Designing an antibody Fv against ribosomal protein bL9

An arginine on a helix of the target, bacterial large ribosomal subunit protein bL9, stands out at this site: both antibody chains reach toward it with acidic or aromatic side chains.

Target sequence: MRVILKKDMDNLGAFGDVVKVAPGYARNYLIPQGIAAEASRSNLRQFEAEKEAHLRKLQAKRDKAESLKARLDAVSLSFTRKTSEEEKLFGSVTVHDIEEGLKAQGFEFERKDIVLDEPIKSLGEHAVKIKLHPGVSAEIKVSVLKEE

Starting design: VH: DVQLQESGPSLVKPSQTLSLTCSVTGDPDEDDDWSWIRKFPGNRLEYMGYVTYRGITVYNPSLKSRISITRDTSKNQYYLDLNSVTTEDTATYYCANQFGEYWGQGTLVTVSA VL: DIVLTQSPATLSVTPGNSVSLSCRASQSVGKLLHWYQQKSHESPRLLIKFASTRASGIPSRFSGSGSGTDFTLSINSVETEDFGMYFCQQDMQDPLTFGGGTKLEIK

Predicted structure:
Amino acid sequence: MRVILKKDMDNLGAFGDVVKVAPGYARNYLIPQGIAAEASRSNLRQFEAEKEAHLRKLQAKRDKAESLKARLDAVSLSFTRKTSEEEKLFGSVTVHDIEEGLKAQGFEFERKDIVLDEPIKSLGEHAVKIKLHPGVSAEIKVSVLKEE
Amino acid sequence: DVQLQESGPSLVKPSQTLSLTCSVTGDPDEDDDWSWIRKFPGNRLEYMGYVTYRGITVYNPSLKSRISITRDTSKNQYYLDLNSVTTEDTATYYCANQFGEYWGQGTLVTVSA
Amino acid sequence: DIVLTQSPATLSVTPGNSVSLSCRASQSVGKLLHWYQQKSHESPRLLIKFASTRASGIPSRFSGSGSGTDFTLSINSVETEDFGMYFCQQDMQDPLTFGGGTKLEIK
């Protein structure tokens, strides 16, 4: 009896392999336990169609992330902060500030996806990474300007 | 171990029915499907149809009005009938199992007046 | 019907060299693509099943790759016994269809 493996099985094969097994082993163990399915034409076709749909879904998620990256790479946030006479900030720009600035421009992210090791405490331009997807990150510009 | 053998006439006249038998010996899997395939002069292969282990038949639409595949599971024999043949049906006819692991020797059938 | 287009139609090769044969499907067949060899006056012989799985008894110089619409059969270091016809066949959609074949011949 030929079966499609739904899981990796030591001594039998890997996920997606079609293997020949004893009929009793298939009918009394592999199939009822969800480890394998009968390798009929319809099951093979269904298995391939489901696998292909899953891969298309993963690619669509990555494409969305790349499109969002292109939009975010053009984003610039500006913050004003009071400074001392030595031009040191009274305060900082935090992940919360960046989150709110992004929200004001129509982007919502969780704070964990905004990569900022410590609050920004200096004037000027800073690059901040936003995690979008495994292997896809955007970089926004954060400008800290002096308040007069 | 599984062996397949086609048998039937080597010459058939136009408008007649071509009838072939595939005899399966050895220890075939009970869940296998059995197929008829033909090879035309010029090395073109055509999948004619198959019968599943549950007895469901599927035919190539190009042959649907002319083809019949039947079986006798007690004899492990699978039959091809092709009606109203023409010289364009001249081919080598093969039987095979689902994944093509086993093929018969093939039988050349010539359709000629 | 799913059309399988094999290229080239004829491939001339000196024994010892490696070759690749192409099969392209008109729509996705996933991995439900099989390769057969047929020598003169012989029945077809299964080489590769499910795009990449070598059939029992097939030498390791034969390998298959691809998924979806584009498939390749590779023969490393062609031997004189390898000359003949090569066919791909899909089992994703009825009716089952074969490619037009590639003839592998001695150069």
């Amino acid at each position: 009896m030929r079966v499609i493996l739904k899981k990796d099985m030591d001594n039998l094969g890997a996920f997606g392999d079609v293997v020949k097994v004893a009929p009793g082993y298939a009918r009394n163990y592999l199939i009822p336990q969800g480890i394998a399915a009968e390798a009929s034409r319809s099951n093979l076709r269904q298995f391939e169609a489901e696998k292909e749909a899953h891969l298309r879904k993963l690619q669509a998620k990555r494409d969305k992330a790349e499109s969002l990256k292109a939009r975010l790479d053009a984003v610039s946030l500006s913050f004003t902060r009071k400074t001392s006479e030595e031009e040191k900030l009274f305060g900082s720009v935090t992940v919360h500030d960046i989150e709110e600035g992004l929200k004001a421009q129509g982007f919502e992210f969780e704070r964990k996806d905004i990569v900022l090791d410590e609050p920004i405490k200096s004037l000027g331009e800073h690059a901040v990474k936003i995690k979008l997807h495994p292997g896809v990150s955007a970089e926004i510009k954060v400008s800290v300007l002096k308040e007069e | 171990d599984v062996q397949l053998q086609e048998s039937g006439p080597s010459l058939v006249k136009p408008s007649q029915t071509l009838s072939l038998t595939c005899s399966v010996t050895g220890d075939p899997d009970e869940d296998d499907d059995w197929s008829w395939i033909r090879k035309f002069p010029g090395n073109r292969l055509e999948y004619m149809g198959y019968v599943t282990y549950r007895g469901i038949t599927v035919y190539n639409p190009s042959l649907k009005s002319r083809i019949s595949i039947t079986r006798d599971t007690s004899k492990n024999q699978y039959y091809l009938d092709l009606n109203s043949v023409t010289t364009e049906d001249t081919a080598t006819y093969y039987c095979a199992n689902q994944f093509g692991e086993y093929w018969g020797q093939g039988t050349l059938v010539t359709v000629s007046a | 019907d799913i059309v399988l287009t094999q290229s080239p139609a004829t491939l001339s090769v000196t024994p010892g060299n490696s070759v690749s044969l192409s099969c392209r499907a008109s729509q996705s067949v996933g991995k439900l693509l099989h390769w057969y060899q047929q020598k003169s006056h012989e029945s077809p012989r299964l080489l590769i099943k499910f795009a990449s799985t070598r059939a029992s008894g097939i030498p390791s110089r034969f390998s298959g790759s691809g998924s979806g619409t584009d498939f390749t059969l590779s023969i490393n270091s062609v031997e004189t016994e390898d000359f003949g016809m090569y066919f791909c066949q899909q089992d994703m959609q009825d009716p089952l269809t074969f490619g037009g074949g590639t003839k592998l011949e001695i150069k």

That arginine is Arg41, and Leu44, Arg45 and Glu48 follow along its helix. The antibody also meets strand residues Met1, Arg2, Val18, Lys20 and Glu38. Binder residues are marked HC (heavy chain) or LC (light chain) and numbered sequentially along each chain; unmarked residues are the target's. All structures and binding effects here are computed, not measured.

1. Problem: LC Gly30, in CDR-L1, only grazes Glu48. What does LC Gly30→Arg do to target engagement? Solution: Engagement is predicted to be far weaker than in the starting design, which stays the current lead. No reliable pose emerges. The charge looks suitable for Glu48, but there may be no room for a long side chain.

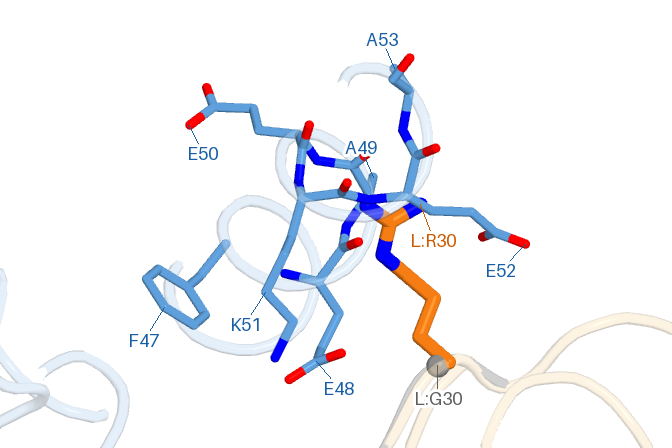
LC Gly30→Arg overlaid on the earlier pose near Phe47 through Ala53, with the old side chain gray, the new one orange and target residues blue. Throughout, dashed lines are the polar contacts of just the one model drawn; the text follows the consensus of the predictions, so the two can differ.

2. Problem: LC Leu96, in CDR-L3, brushes Arg41 and Arg45. Would LC Leu96→Glu bind better or worse than the current lead? Solution: Better, by prediction, and this mutant becomes the lead. The glutamate forms salt bridges with Arg41 and Arg45, and HC Ser35 gains a hydrogen bond to Arg41, although the bridges from LC Asp91 to Arg41 and HC Asp32 to Arg2 disappear. A polar side chain probably suits these charged neighbors better than leucine does.

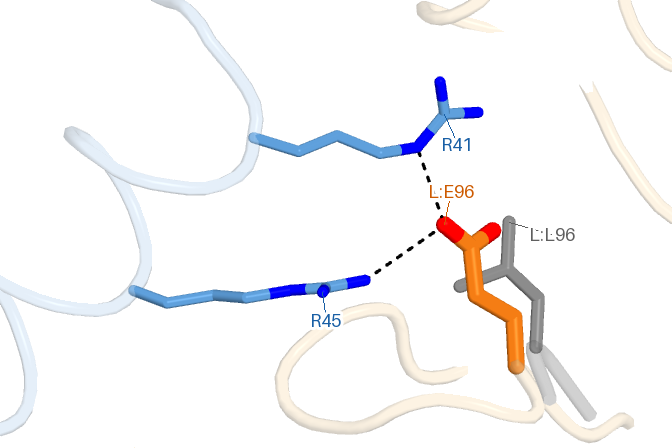
LC Leu96→Glu with Arg41 and Arg45.

3. Problem: HC Gln98 hydrogen-bonds to the Ala39 backbone and rests against Arg41, LC Ser28 hydrogen-bonds to Glu52, and LC Leu32 lies against Leu44, Arg45 and Glu48. Does HC Gln98→Asp + LC Ser28→Tyr + LC Leu32→Lys weaken or strengthen the grip? Solution: The predicted grip weakens greatly, with no trustworthy pose, so the lead stands. Putting a charge in place of leucine's nonpolar contact may be costly, but no single change can be blamed.

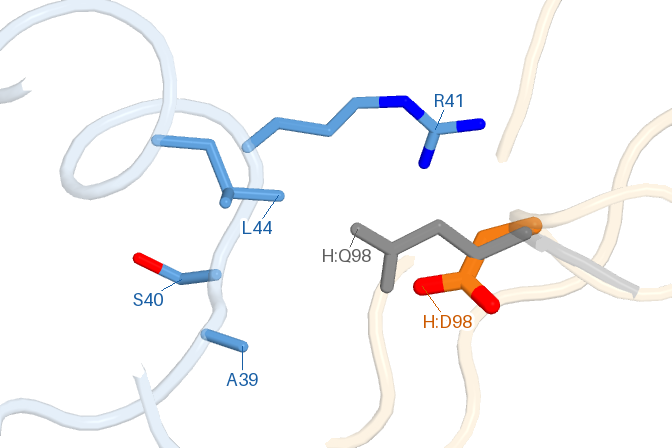
HC Gln98→Asp overlaid on the earlier pose, with Ala39, Ser40, Arg41 and Leu44.

4. Problem: HC Asp29, in CDR-H1, forms salt bridges with Arg2 and Lys20. What happens to binding with HC Asp29→Trp? Solution: Predicted binding decreases, and the change is dropped. Tryptophan leans on the same residues but cannot pair with their charges, which likely outweighs a new bridge from HC Glu30 to Arg27.

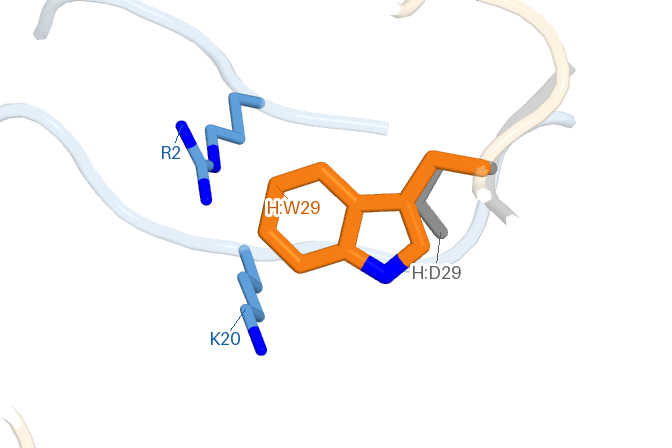
HC Asp29→Trp with Arg2 and Lys20.

5. Problem: HC Tyr50, in CDR-H2, sits against Arg41. What is the likely effect of HC Tyr50→Trp? Solution: A loss in binding is predicted, so tyrosine stays. Tryptophan still touches Arg41, and the contacts offer no explanation; the larger ring may fit less well.

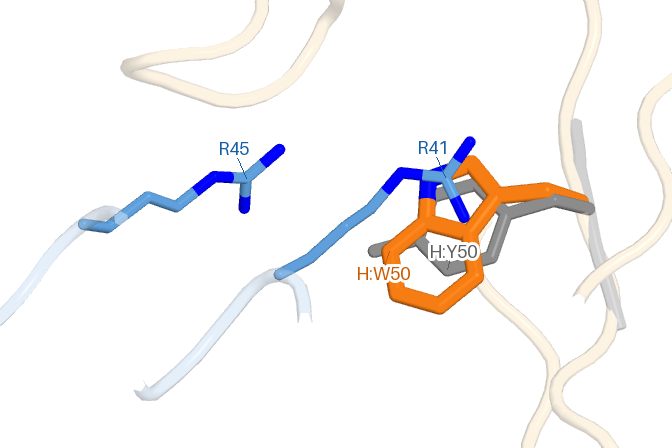
HC Tyr50→Trp with Arg41 and Arg45.

6. Problem: With HC Tyr50 still resting on Arg41, how does HC Tyr50→Phe affect complex formation? Solution: Complex formation is predicted to be disfavored, and the lead is unchanged. The ring keeps its Arg41 contact, while LC Lys31 settles against Glu48. Tyrosine's hydroxyl may matter in this polar setting, though it shows no hydrogen bond to the target.

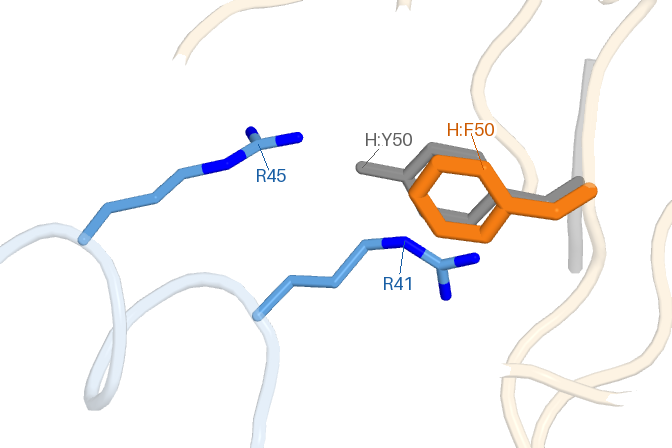
HC Tyr50→Phe with Arg41 and Arg45.

7. Problem: HC Asp31, in CDR-H1, touches Met1 and lies near the like-charged Glu38. What does HC Asp31→Asn do to engagement? Solution: Predicted engagement is stronger, making this the current lead. Asparagine keeps the Met1 contact and hydrogen-bonds to the Arg2 backbone, while HC Glu30 reaches Pro23 and bridges to Arg27. The neutral amide probably relieves repulsion from Glu38 while preserving the side chain's shape.

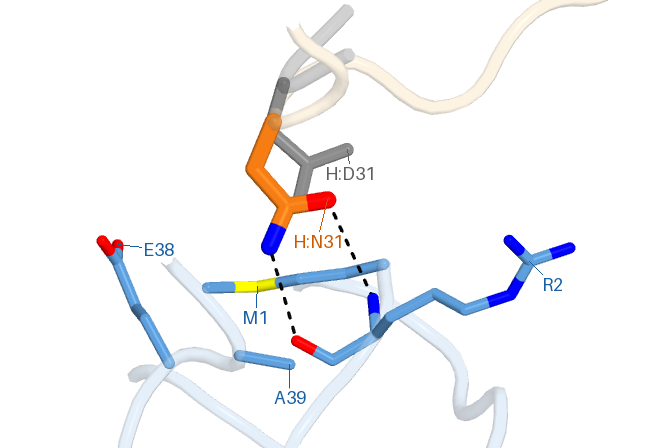
HC Asp31→Asn with Met1, Arg2, Glu38 and Ala39.

8. Problem: LC Asp94, in CDR-L3, forms a salt bridge with Arg45. Would LC Asp94→Trp bind better or worse? Solution: Far worse in the prediction, so aspartate stays. The mutant finds no dependable pose. Lost charge pairing, added bulk or both could be responsible.

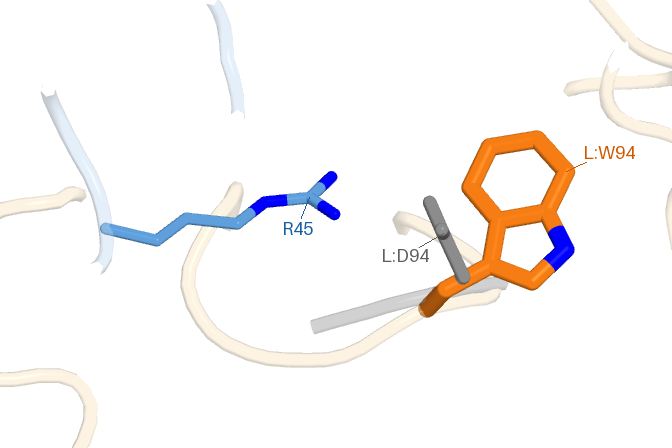
LC Asp94→Trp overlaid on the earlier pose, with Arg45.

9. Problem: HC Asp29 pairs with Arg2 and Lys20 and hydrogen-bonds to the Met1 backbone, HC Ser35 hydrogen-bonds to Arg41, and LC Leu32 covers Leu44, Arg45 and Glu48. Does HC Asp29→Leu + HC Ser35→Arg + LC Leu32→Gly weaken or strengthen the grip? Solution: It is predicted to weaken it sharply, leaving no credible pose, and the lead holds. The mutant removes an acid, puts a positive charge near Arg41 and strips away packing; any of these could contribute.

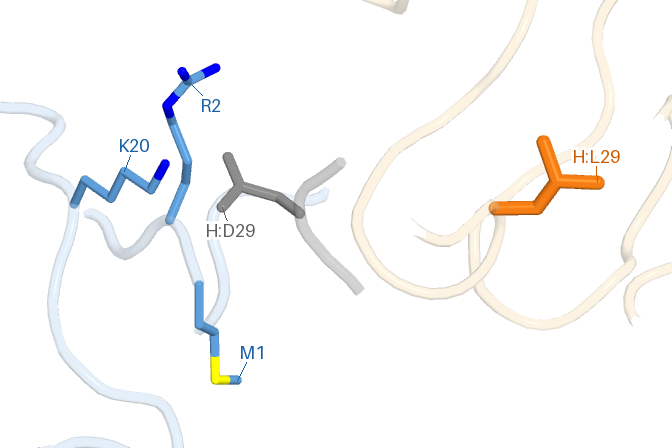
HC Asp29→Leu overlaid on the earlier pose, with Met1, Arg2 and Lys20.

10. Problem: HC Ser35 hydrogen-bonds to Arg41. What happens to binding with HC Ser35→Asn? Solution: Predicted binding stays about the same, and serine is kept. Asparagine also bonds to Arg41, suggesting that either small polar side chain serves.

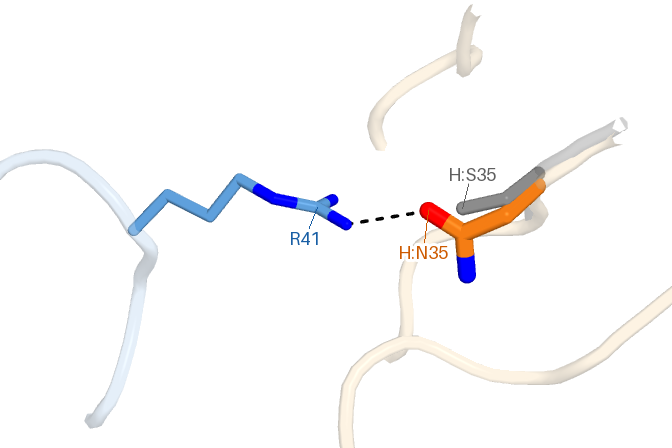
HC Ser35→Asn with Arg41.

11. Problem: HC Asp29 contacts Met1, Arg2 and Lys20, LC Gln93 skims Arg45, and LC Glu96 bridges to Arg41 and Arg45. What is the likely effect of HC Asp29→Glu + LC Gln93→Gly + LC Glu96→Ser? Solution: A gain in binding is predicted, and the current lead takes all three changes. HC Glu29 keeps the Met1 backbone bond and the Lys20 bridge, but now only packs against Arg2. LC Gly93 remains marginal, and LC Ser96 has no lasting target contact. Meanwhile LC Asp91 gains bridges to Arg41 and Arg45, and LC Met92 packs against Arg45. LC Asp91 may be taking over the role of LC Glu96, but credit cannot be divided among the changes.

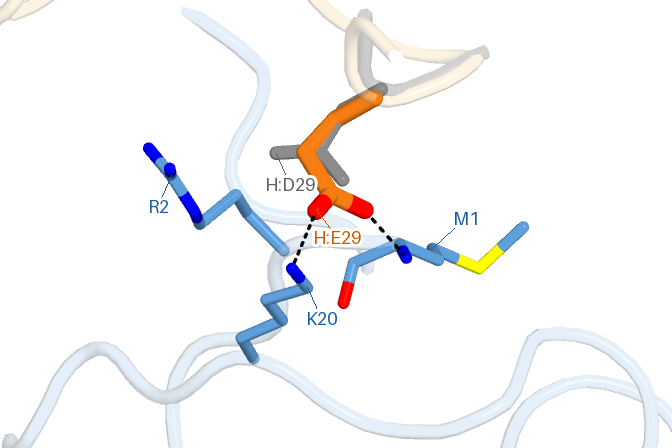
HC Asp29→Glu with Met1, Arg2 and Lys20.

12. Problem: HC Tyr102, in CDR-H3, makes slight contact with Arg2. How does HC Tyr102→Asn affect complex formation? Solution: It is predicted to be essentially unaffected, and the lead is retained. Asparagine has no persistent target contact, so this position appears peripheral.

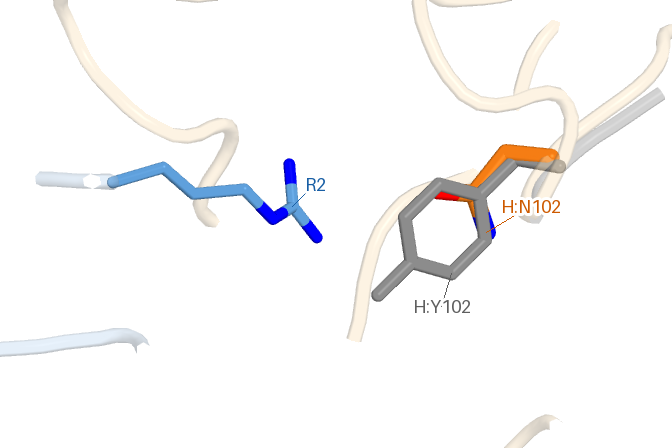
HC Tyr102→Asn with Arg2.

13. Problem: HC Arg54, in CDR-H2, forms a salt bridge with Glu38. What does HC Arg54→His do to engagement? Solution: No real change is predicted, so arginine stays. Histidine loses steady contact with the target, while HC Tyr53 packs against Glu38. Either that packing compensates or the bridge is worth little.

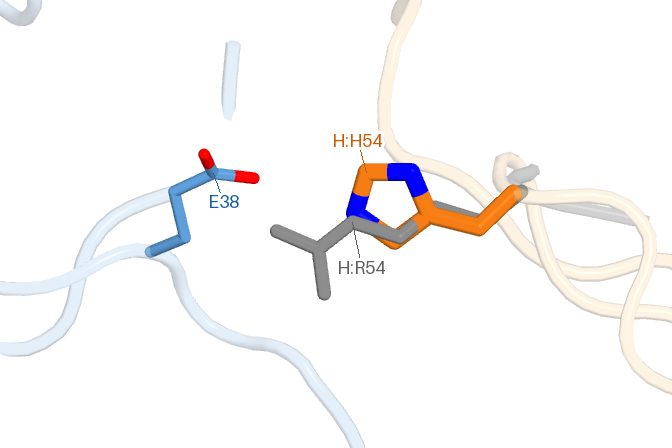
HC Arg54→His with Glu38.

14. Problem: The ring of HC Tyr50 lies against Arg41. Would HC Tyr50→Leu bind better or worse? Solution: Much worse, as modeled, and the lead stands. Leucine still touches Arg41, but that arginine loses its bridge to HC Asp33 and its hydrogen bonds to HC Ser35 and HC Tyr47, pairing with LC Asp94 instead. A flat ring seems to hold Arg41 among its partners, with tyrosine the best fit of those tried.

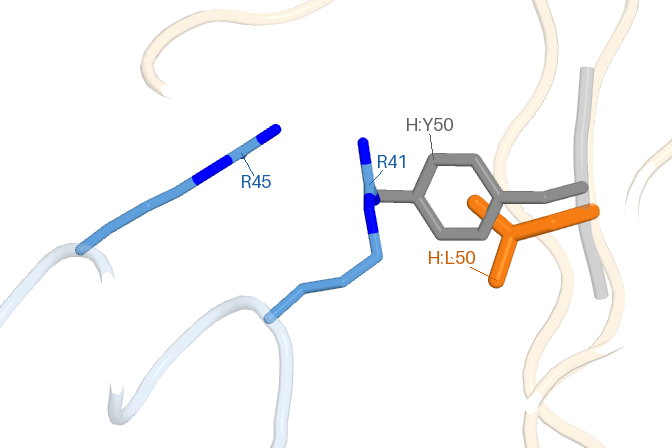
HC Tyr50→Leu with Arg41 and Arg45.

15. Problem: LC Asp91, in CDR-L3, bridges to Arg41 and Arg45, and its backbone hydrogen-bonds to Arg45. Does LC Asp91→Tyr weaken or strengthen the grip? Solution: The predicted grip weakens, and the change is set aside. Tyrosine keeps the backbone bond, and it hydrogen-bonds to and packs against Arg41. Those neutral contacts apparently cannot replace a negative charge serving both arginines.

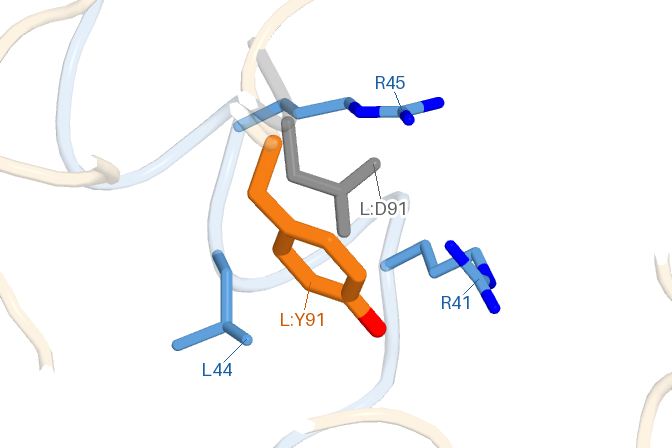
LC Asp91→Tyr with Arg41, Leu44 and Arg45.

16. Problem: LC Ser28 hydrogen-bonds to Glu52, LC Gly30 grazes Glu48, and LC Asp91 pairs with Arg41 and Arg45. What happens to binding with LC Ser28→Thr + LC Gly30→Lys + LC Asp91→Ser? Solution: Predicted binding falls steeply, and the lead is unchanged. The antibody adopts a different pose, with LC Lys30 against Ala70, LC Ser91 just reaching Arg71 and LC Thr28 without stable contact. This fits the earlier single changes at LC positions 30 and 91, though the cause is not isolated.

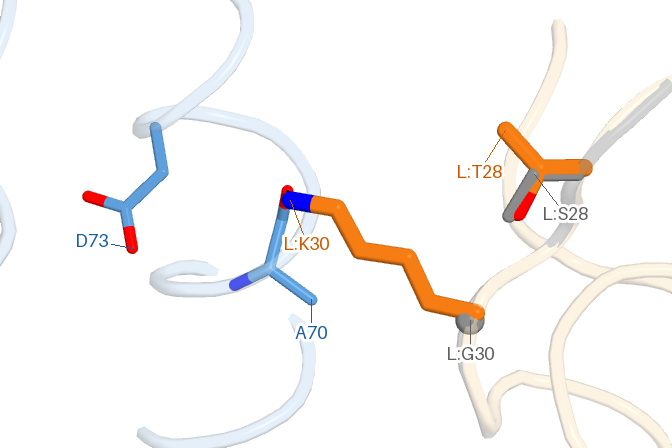
LC Gly30→Lys and LC Ser28→Thr near Ala70 and Asp73, with the old binder overlaid on the new pose.

The best design overall is mutant 11, which differs from the start by HC Asp29→Glu + HC Asp31→Asn + LC Gln93→Gly + LC Leu96→Ser. It is predicted to bind far better than the starting design, with moderate confidence in the modeled interface.

Final design: VH: DVQLQESGPSLVKPSQTLSLTCSVTGDPEENDDWSWIRKFPGNRLEYMGYVTYRGITVYNPSLKSRISITRDTSKNQYYLDLNSVTTEDTATYYCANQFGEYWGQGTLVTVSA VL: DIVLTQSPATLSVTPGNSVSLSCRASQSVGKLLHWYQQKSHESPRLLIKFASTRASGIPSRFSGSGSGTDFTLSINSVETEDFGMYFCQQDMGDPSTFGGGTKLEIK

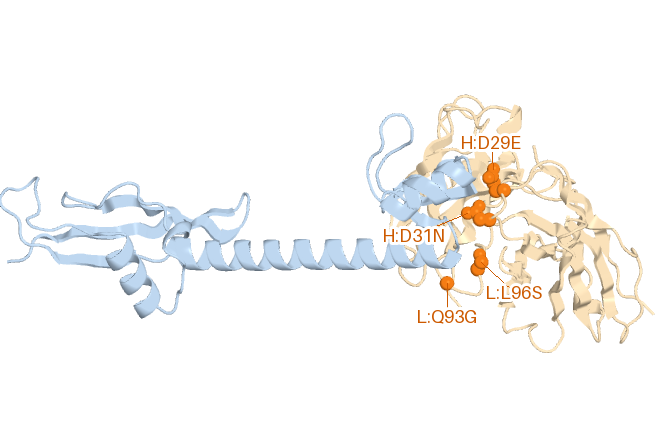
The final complex, with the target pale blue, the binder pale orange and side chains that differ from the start as orange spheres.

What does this target want? The predictions favor an acidic, polar cradle for Arg41 and Arg45: carboxylates at HC 33, LC 91 and LC 94, tyrosine at HC 50, and serine or asparagine at HC 35. LC 96 is polar in the improved designs but need not be acidic. On the strands, they favor an acid at HC 29 facing Lys20 and Arg2, and a neutral amide at HC 31 near Glu38. HC Phe99 and LC Leu32 supply nonpolar packing around Leu44, though neither is tested alone, while HC 54 and HC 102 tolerate the substitutions tried. The predictions argue against trading the salt-bridging acids for aromatic rings, replacing HC Tyr50, or putting a long basic side chain at LC Gly30.